# Side-chain choices for a nanobody against a Dyella DUF7009 protein

This site on a DUF7009 family protein from Dyella mixes small hydrophobic patches with glutamates and a stretch rich in arginine and lysine. A binder has to cover the nonpolar surface while leaving those charges paired or solvated. The structures and outcomes here all come from computer prediction, with nothing measured at the bench.

Target: MRVQLEGQSLRLRIDENELARLLEGGSADNRTSLPDGHVEMQQVSLSPRIEWRRESTVLHISLPESEVRALSERLPTRDGLQFSLSTPSGETLQIMFDVDVRDSARKRLHKSSGGDVS

Starting nanobody: QVQLVESGGGLVQPGGSLRLSCAASGFHFYLGAMTWVRQAPGKGPEWIATIYGGGKAQKADSTKGRFTISRDNAKNTLYLQMTSLKPEDTALYYCARVLGYDEDYPDIDYRGPGTQVTVSS

In silico complex, binder last:
């Protein structure tokens, strides 16, 4: 899973395999080992509603299963899901979730194995 | 290893019907949109129809409702039901994955040999 945090915006991007795992009741994860010896972990799973819970070094984010399933039914799409969570200080965190179904090894449109087929 | 294998083509008289099949493997078929494309001799690829994982479909005007795209996610199989076939439908037919969009154009991945449809009296 790709995790991008910029100010009050959190972007969560997963691939097709991670989406399949989410829909089967599993999770999508990200782990970063830091130079000070800390480990930052984020875990995304599905639930009836959006939830945010920090437990030790793991940030657990639960996304609405119904919205993620609806997104999976219309892939590929440029549009993801967007959620707003309030902070205790009255600020808002924007959470963006999308699925990149592109394969880095995808084949170009090419009919022949080469120009000089024998 | 993504594989797409087309079948069900052949020689048919004008007004006839065919059902094309596309057997898919090596990816989560049910999560992606699938499309049919055809290529007639001396012409570029022509988009026919797209079906999303949830079953919503989009069709080209050129087939005027004569062609129906469908899928069976349990069997990893895409279909094209063709009716009222005309000589201009003669082409090599390919199934493909829709990987994404680049500007206004879908990024299409097709890998199979295609299946030949020939409509001739």

Numbering runs sequentially along each chain, without an antibody scheme. Initially, the nanobody's CDR1 meets the target helix around Glu16, CDR2 lies against target Glu73 to Leu75, and CDR3 reaches target Pro76 and the basic stretch. Each candidate is built on the baseline, the best design so far.

## Tyr52 to Arg, Asp107 to Tyr, Tyr110 to Met

Binder Tyr52 rests against target Arg74 and Leu75. In CDR3, Asp107 pairs with target Arg106, and Tyr110 covers target Leu109.

The combination is predicted to be severely damaging, and no reliable pose emerges. Adding positive charge and removing an acid probably suits this basic surface poorly, though the effects cannot be separated.

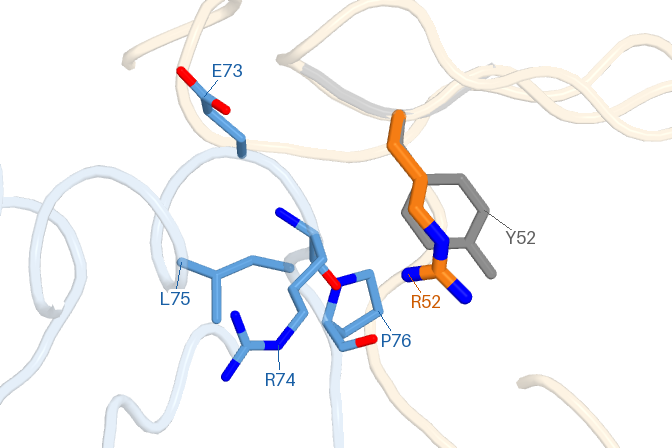
Tyr52 to Arg overlaid on the earlier pose, with the old side chain gray, the new one orange, and target Glu73 to Pro76 blue. Dashes in these pictures mark polar contacts in a single prediction; the description keeps to bonds found in a majority of the models.

## Val98 to Ile

Val98 in CDR3 sits against target Pro76. Predicted affinity increases with isoleucine, which enters the baseline.

Ile98 only grazes Pro76, but the pose shifts: framework Val37 and Trp47 reach target Leu109 and Lys111, and binder Tyr105 gains a backbone hydrogen bond with target Arg108. The benefit plausibly comes from this repositioning.

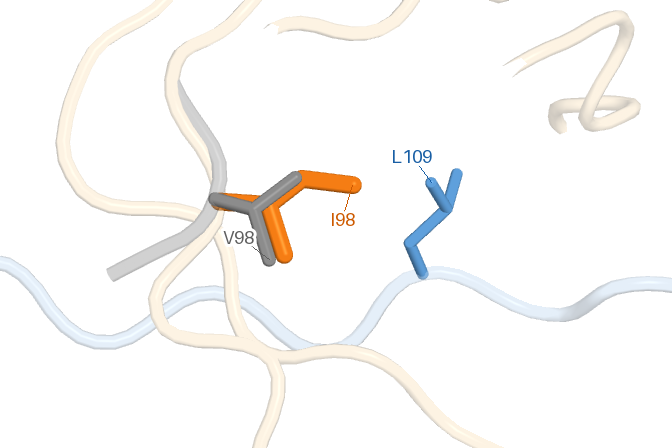
Val98 to Ile near target Leu109, with the old binder overlaid on the new pose.

## Leu99 to Val, Pro106 to Ile, Ile108 to Tyr

In CDR3, Leu99 touches target Val101 and Arg102. Binder Pro106 and Ile108 form backbone hydrogen bonds with target Leu109 and Lys107, respectively.

This candidate ranks higher, and all three substitutions carry forward. Both backbone bonds persist, and Val99 contacts target Arg102 and Arg106, although binder Arg97 loses its salt bridge to target Glu16. Replacing proline may ease the strand-like pairing, but this comparison cannot assign credit.

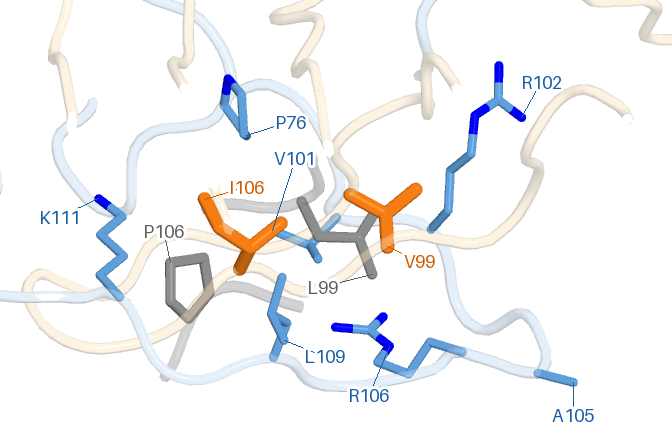
Leu99 to Val and Pro106 to Ile, with target residues including Arg102, Arg106, Leu109 and Lys111.

## His28 to Ala, Arg97 to Lys

His28 in CDR1 lies against target Glu16, Asn17 and Ala20, hydrogen bonding to Asn17. Arg97 in CDR3 touches target Arg102 despite their like charges.

Predicted affinity decreases sharply, leaving no dependable pose. Alanine cannot supply histidine's ring or side-chain hydrogen bond, a plausible cost, though lysine may also contribute.

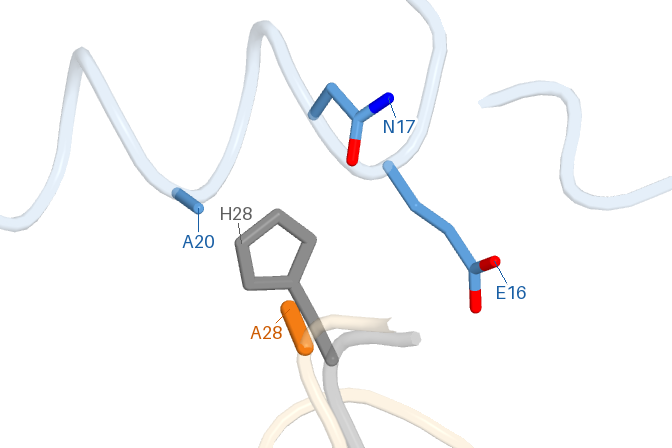
His28 to Ala beside target Glu16, Asn17 and Ala20.

## Gly53 to Tyr, Arg97 to Ser

Gly53 in CDR2 brushes target Glu73, while binder Arg97 neighbors target Arg102.

The pair is computed to be highly unfavorable, and the binder cannot be placed with confidence. Tyrosine may crowd the CDR2 turn, or arginine may provide support that serine cannot.

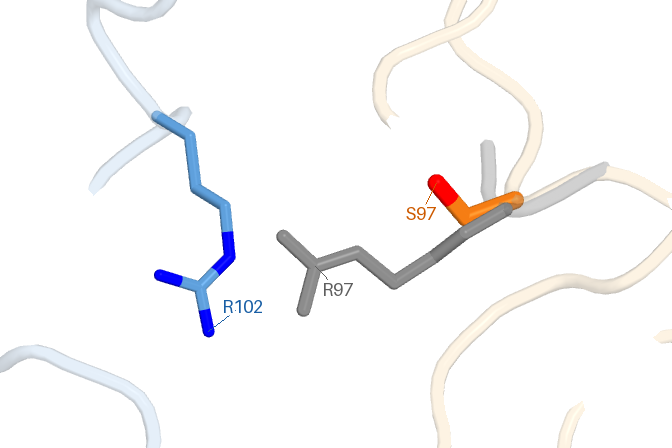
Arg97 to Ser near target Arg102, overlaid on the earlier pose.

## Gly32 to Leu, Ala33 to Met, Lys59 to Phe

In CDR1, Gly32 skims target Leu75, and Ala33 bonds to it backbone to backbone. Lys59 in CDR2 lightly touches target Gly114 and Gly115.

This candidate ranks far lower and has no trustworthy pose. Two larger side chains beside a close backbone contact may not fit, although Phe59 could share the blame.

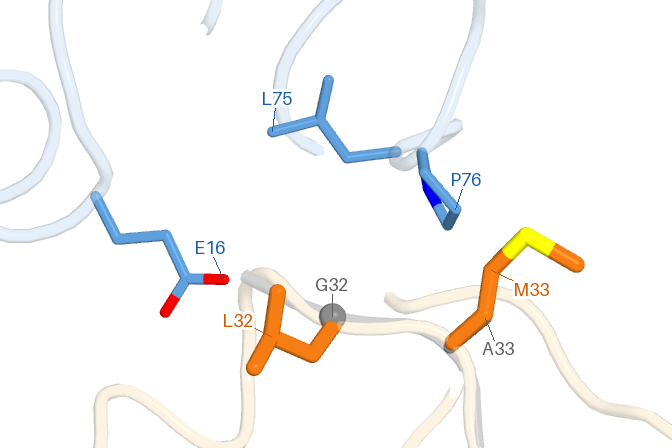
Gly32 to Leu and Ala33 to Met on the earlier pose, near target Glu16, Leu75 and Pro76.

## Leu31 to Phe

Leu31 in CDR1 nestles against target Leu19 and Ala20. Phenylalanine is predicted to diminish binding.

The ring additionally reaches target Glu16, Leu23 and Ser72, but binder His28 loses contact with target Ala20, and binder Ala57 loses a backbone bond to target Ser118. The extra bulk seems to unsettle other contacts.

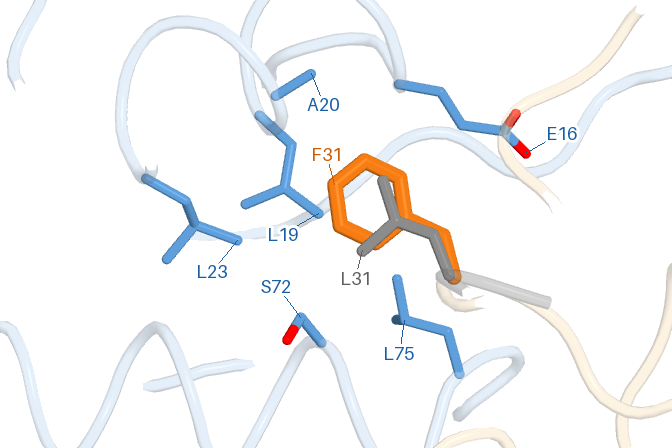
Leu31 to Phe among target Glu16, Leu19, Ala20, Leu23, Ser72 and Leu75.

## His28 to Leu, Tyr101 to Asp

Binder His28 hydrogen bonds to target Asn17, and Tyr101 in CDR3 lies against target Thr77, Arg78 and Val101. Together, the substitutions are predicted to be very damaging.

Leu28 loses the hydrogen bond and the contact with target Ala20, while binder Ala33 and Tyr52 release target Leu75. New salt bridges, from Asp101 to target Lys111 and binder Asp107 to target Arg106, apparently cannot compensate.

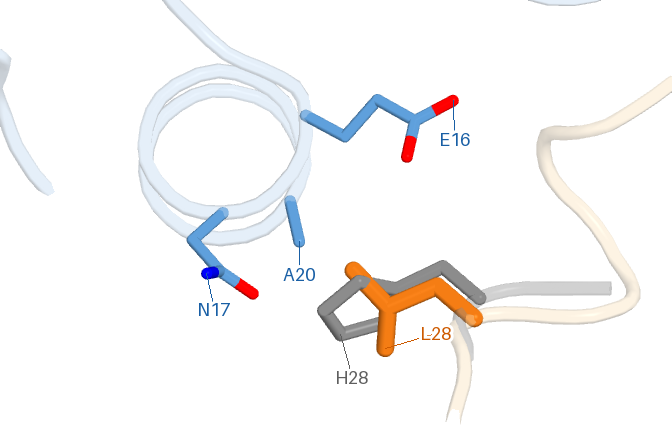
His28 to Leu beside target Glu16, Asn17 and Ala20.

## Gly32 to Ser

Binder Gly32 makes only glancing contact with target Leu75. Serine is predicted to be tolerated, with no clear gain, so the baseline keeps glycine.

Ser32 brushes target Glu16, and the backbone bonds from binder Ala33 and Ala57 to the target disappear. There appears to be room for a small side chain.

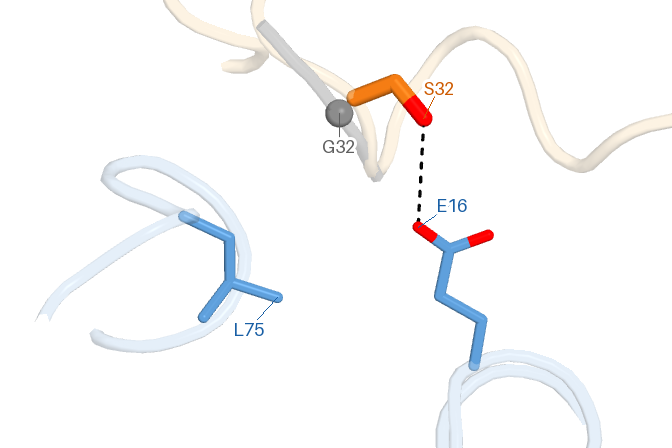
Gly32 to Ser with target Glu16 and Leu75.

## Asp102 to Asn

Asp102 in CDR3 forms a salt bridge with target Arg108. With the amide, predicted affinity decreases steeply.

Asn102 instead makes a backbone hydrogen bond with target Lys111. Binder Asp107 pairs with target Arg106, but binder Tyr52 leaves target Leu75. Since the size hardly changes, the missing charge is the likeliest cause.

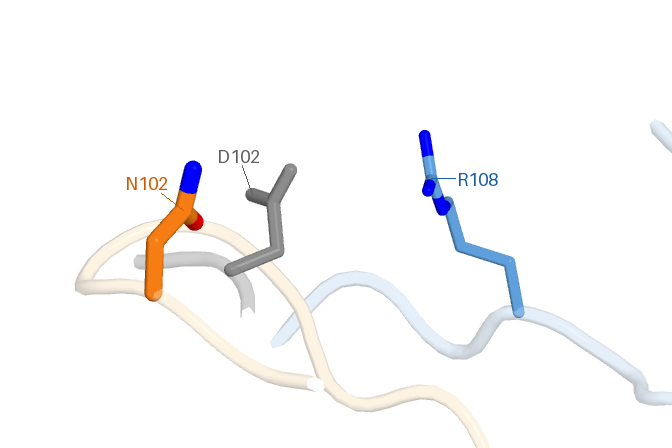
Asp102 to Asn next to target Arg108.

## Gly32 to Ser, Tyr101 to Leu

Binder Gly32 skims target Leu75, and binder Tyr101 covers target Thr77, Arg78 and Val101. The pair is predicted to boost binding, and both substitutions join the baseline.

Leu101 only grazes target Pro76 and Lys111. Serine alone is neutral, which points to leucine, at least alongside Ser32. Binder Asp107 gains a salt bridge to target Arg106, but lower-ranked candidates have it too, so the contacts leave the gain unexplained.

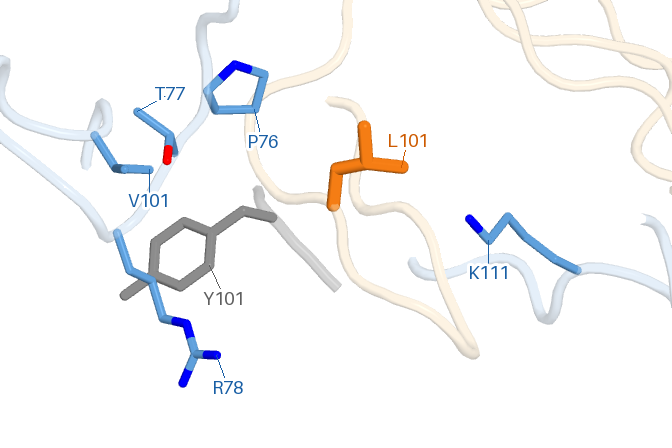
Tyr101 to Leu with target Pro76, Thr77, Arg78, Val101 and Lys111.

## Leu31 to Tyr

Binder Leu31 now contacts target Glu16, Leu19 and Ala20. Tyrosine is computed to be strongly unfavorable, with no convincing pose. As with phenylalanine, the ring may be too bulky, and burying a hydroxyl could add to the cost.

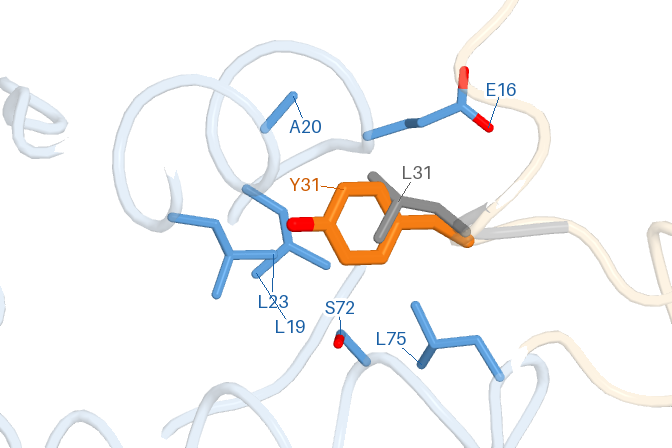
Leu31 to Tyr on the earlier pose, with target residues including Glu16, Leu19, Ala20 and Leu23.

## His28 to Tyr, Tyr105 to Thr, Asp109 to Leu

Binder His28 and Asp109 hydrogen bond to target Asn17 and Ser104, respectively. Tyr105 in CDR3 leans on target Arg108 and His110.

The candidate ranks much lower. Tyr28 still touches Asn17 and binder Leu109 meets target Arg106, but both hydrogen bonds vanish, and Thr105 merely brushes target Lys111. Any of these changes could matter.

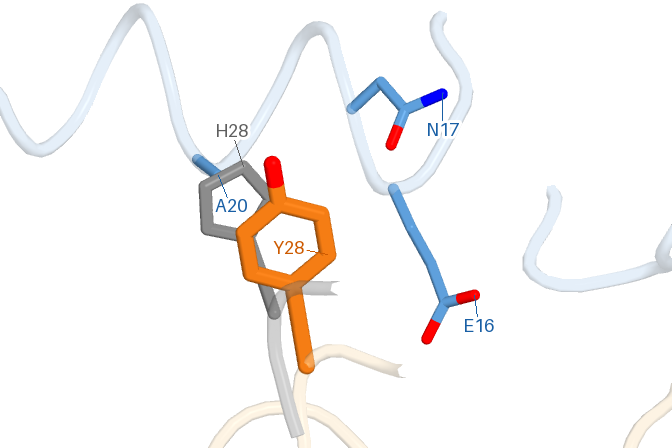
His28 to Tyr beside target Glu16, Asn17 and Ala20.

## Arg97 to Glu, Tyr108 to Trp

Binder Arg97 sits near target Arg102. Binder Tyr108 pairs with the backbone of target Lys107 and also touches target Leu109.

These substitutions are predicted to diminish binding greatly, and the pose becomes uncertain. Reversing the charge looks attractive, but glutamate might repel target Glu16, or tryptophan might disrupt the backbone pairing.

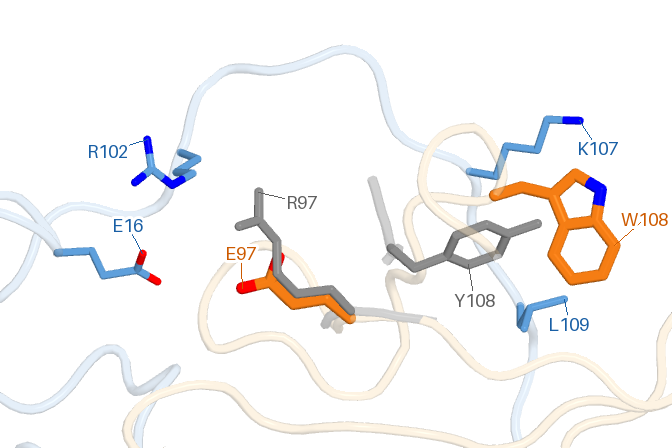
Arg97 to Glu and Tyr108 to Trp on the earlier pose, with target Glu16, Arg102, Lys107 and Leu109.

## Ile106 to Pro

Binder Ile106 touches target Leu109 and Lys111 and shares a backbone hydrogen bond with Leu109. Restoring proline is computed to be unfavorable.

Pro106 keeps only the Lys111 contact. Proline does make the backbone bond in an earlier baseline, so the likely problem is how its rigid ring fits the present loop.

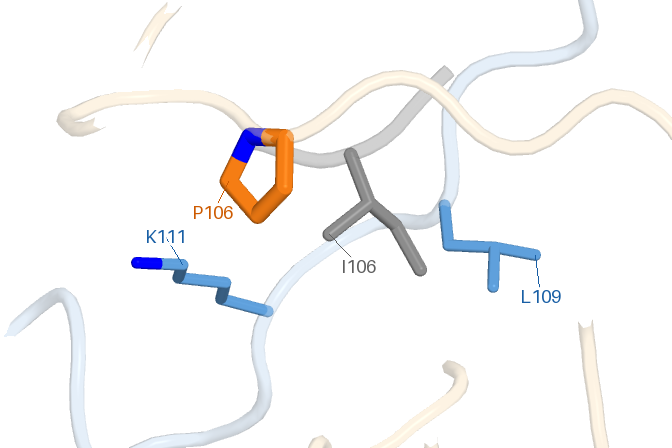
Ile106 to Pro with target Leu109 and Lys111.

## Tyr105 to Asp

Binder Tyr105 rests on target Arg108 and His110. Predicted affinity is essentially unchanged with aspartate, and the baseline stays.

Asp105 still touches Arg108 and hydrogen bonds to His110, so polar attraction may offset the lost aromatic surface.

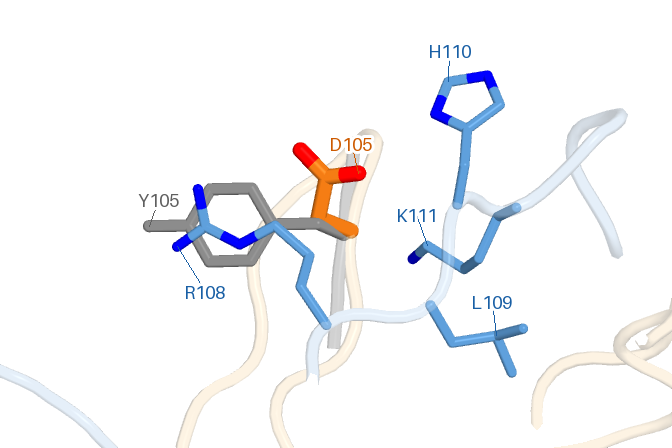
Tyr105 to Asp alongside target Arg108 to Lys111.

## What the predictions favor

The best design carries Ser32, Ile98, Val99, Leu101, Ile106 and Tyr108. It ranks far above the start, with moderate confidence in its modelled interface.

Final nanobody: QVQLVESGGGLVQPGGSLRLSCAASGFHFYLSAMTWVRQAPGKGPEWIATIYGGGKAQKADSTKGRFTISRDNAKNTLYLQMTSLKPEDTALYYCARIVGLDEDYIDYDYRGPGTQVTVSS

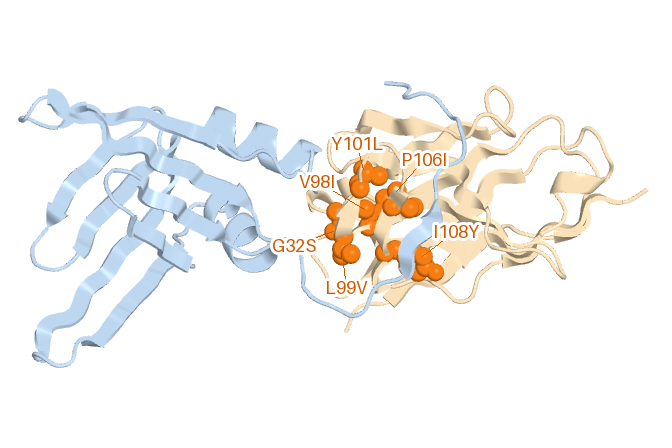
The final complex, with the target pale blue, the binder pale orange, and side chains that differ from the start as orange spheres.

Against the target helix, the predictions favor leucine over an aromatic ring at binder position 31. They also appear to favor a hydrogen-bonding histidine at 28, though it is never replaced alone. Glycine or serine suits position 32, while binder Tyr52 and the Gly54 backbone hold target Glu73 to Leu75.

In CDR3, they favor isoleucine at 98 and 106, leucine at 101, and backbone pairing from 104, 106 and 108 along the target's basic strand, which framework Val37, Pro45 and Trp47 help cover. Asp102 has the clearest case for negative charge, and binder Asp107 pairs with target Arg106 and Arg108. Position 105 accepts tyrosine or aspartate.

The predictions argue most directly against enlarging Leu31 to phenylalanine or tyrosine, neutralizing Asp102 and returning proline to 106. Adding bulk at 32, 33 or 53 and replacing Arg97 also look risky, though that evidence comes only from combined substitutions.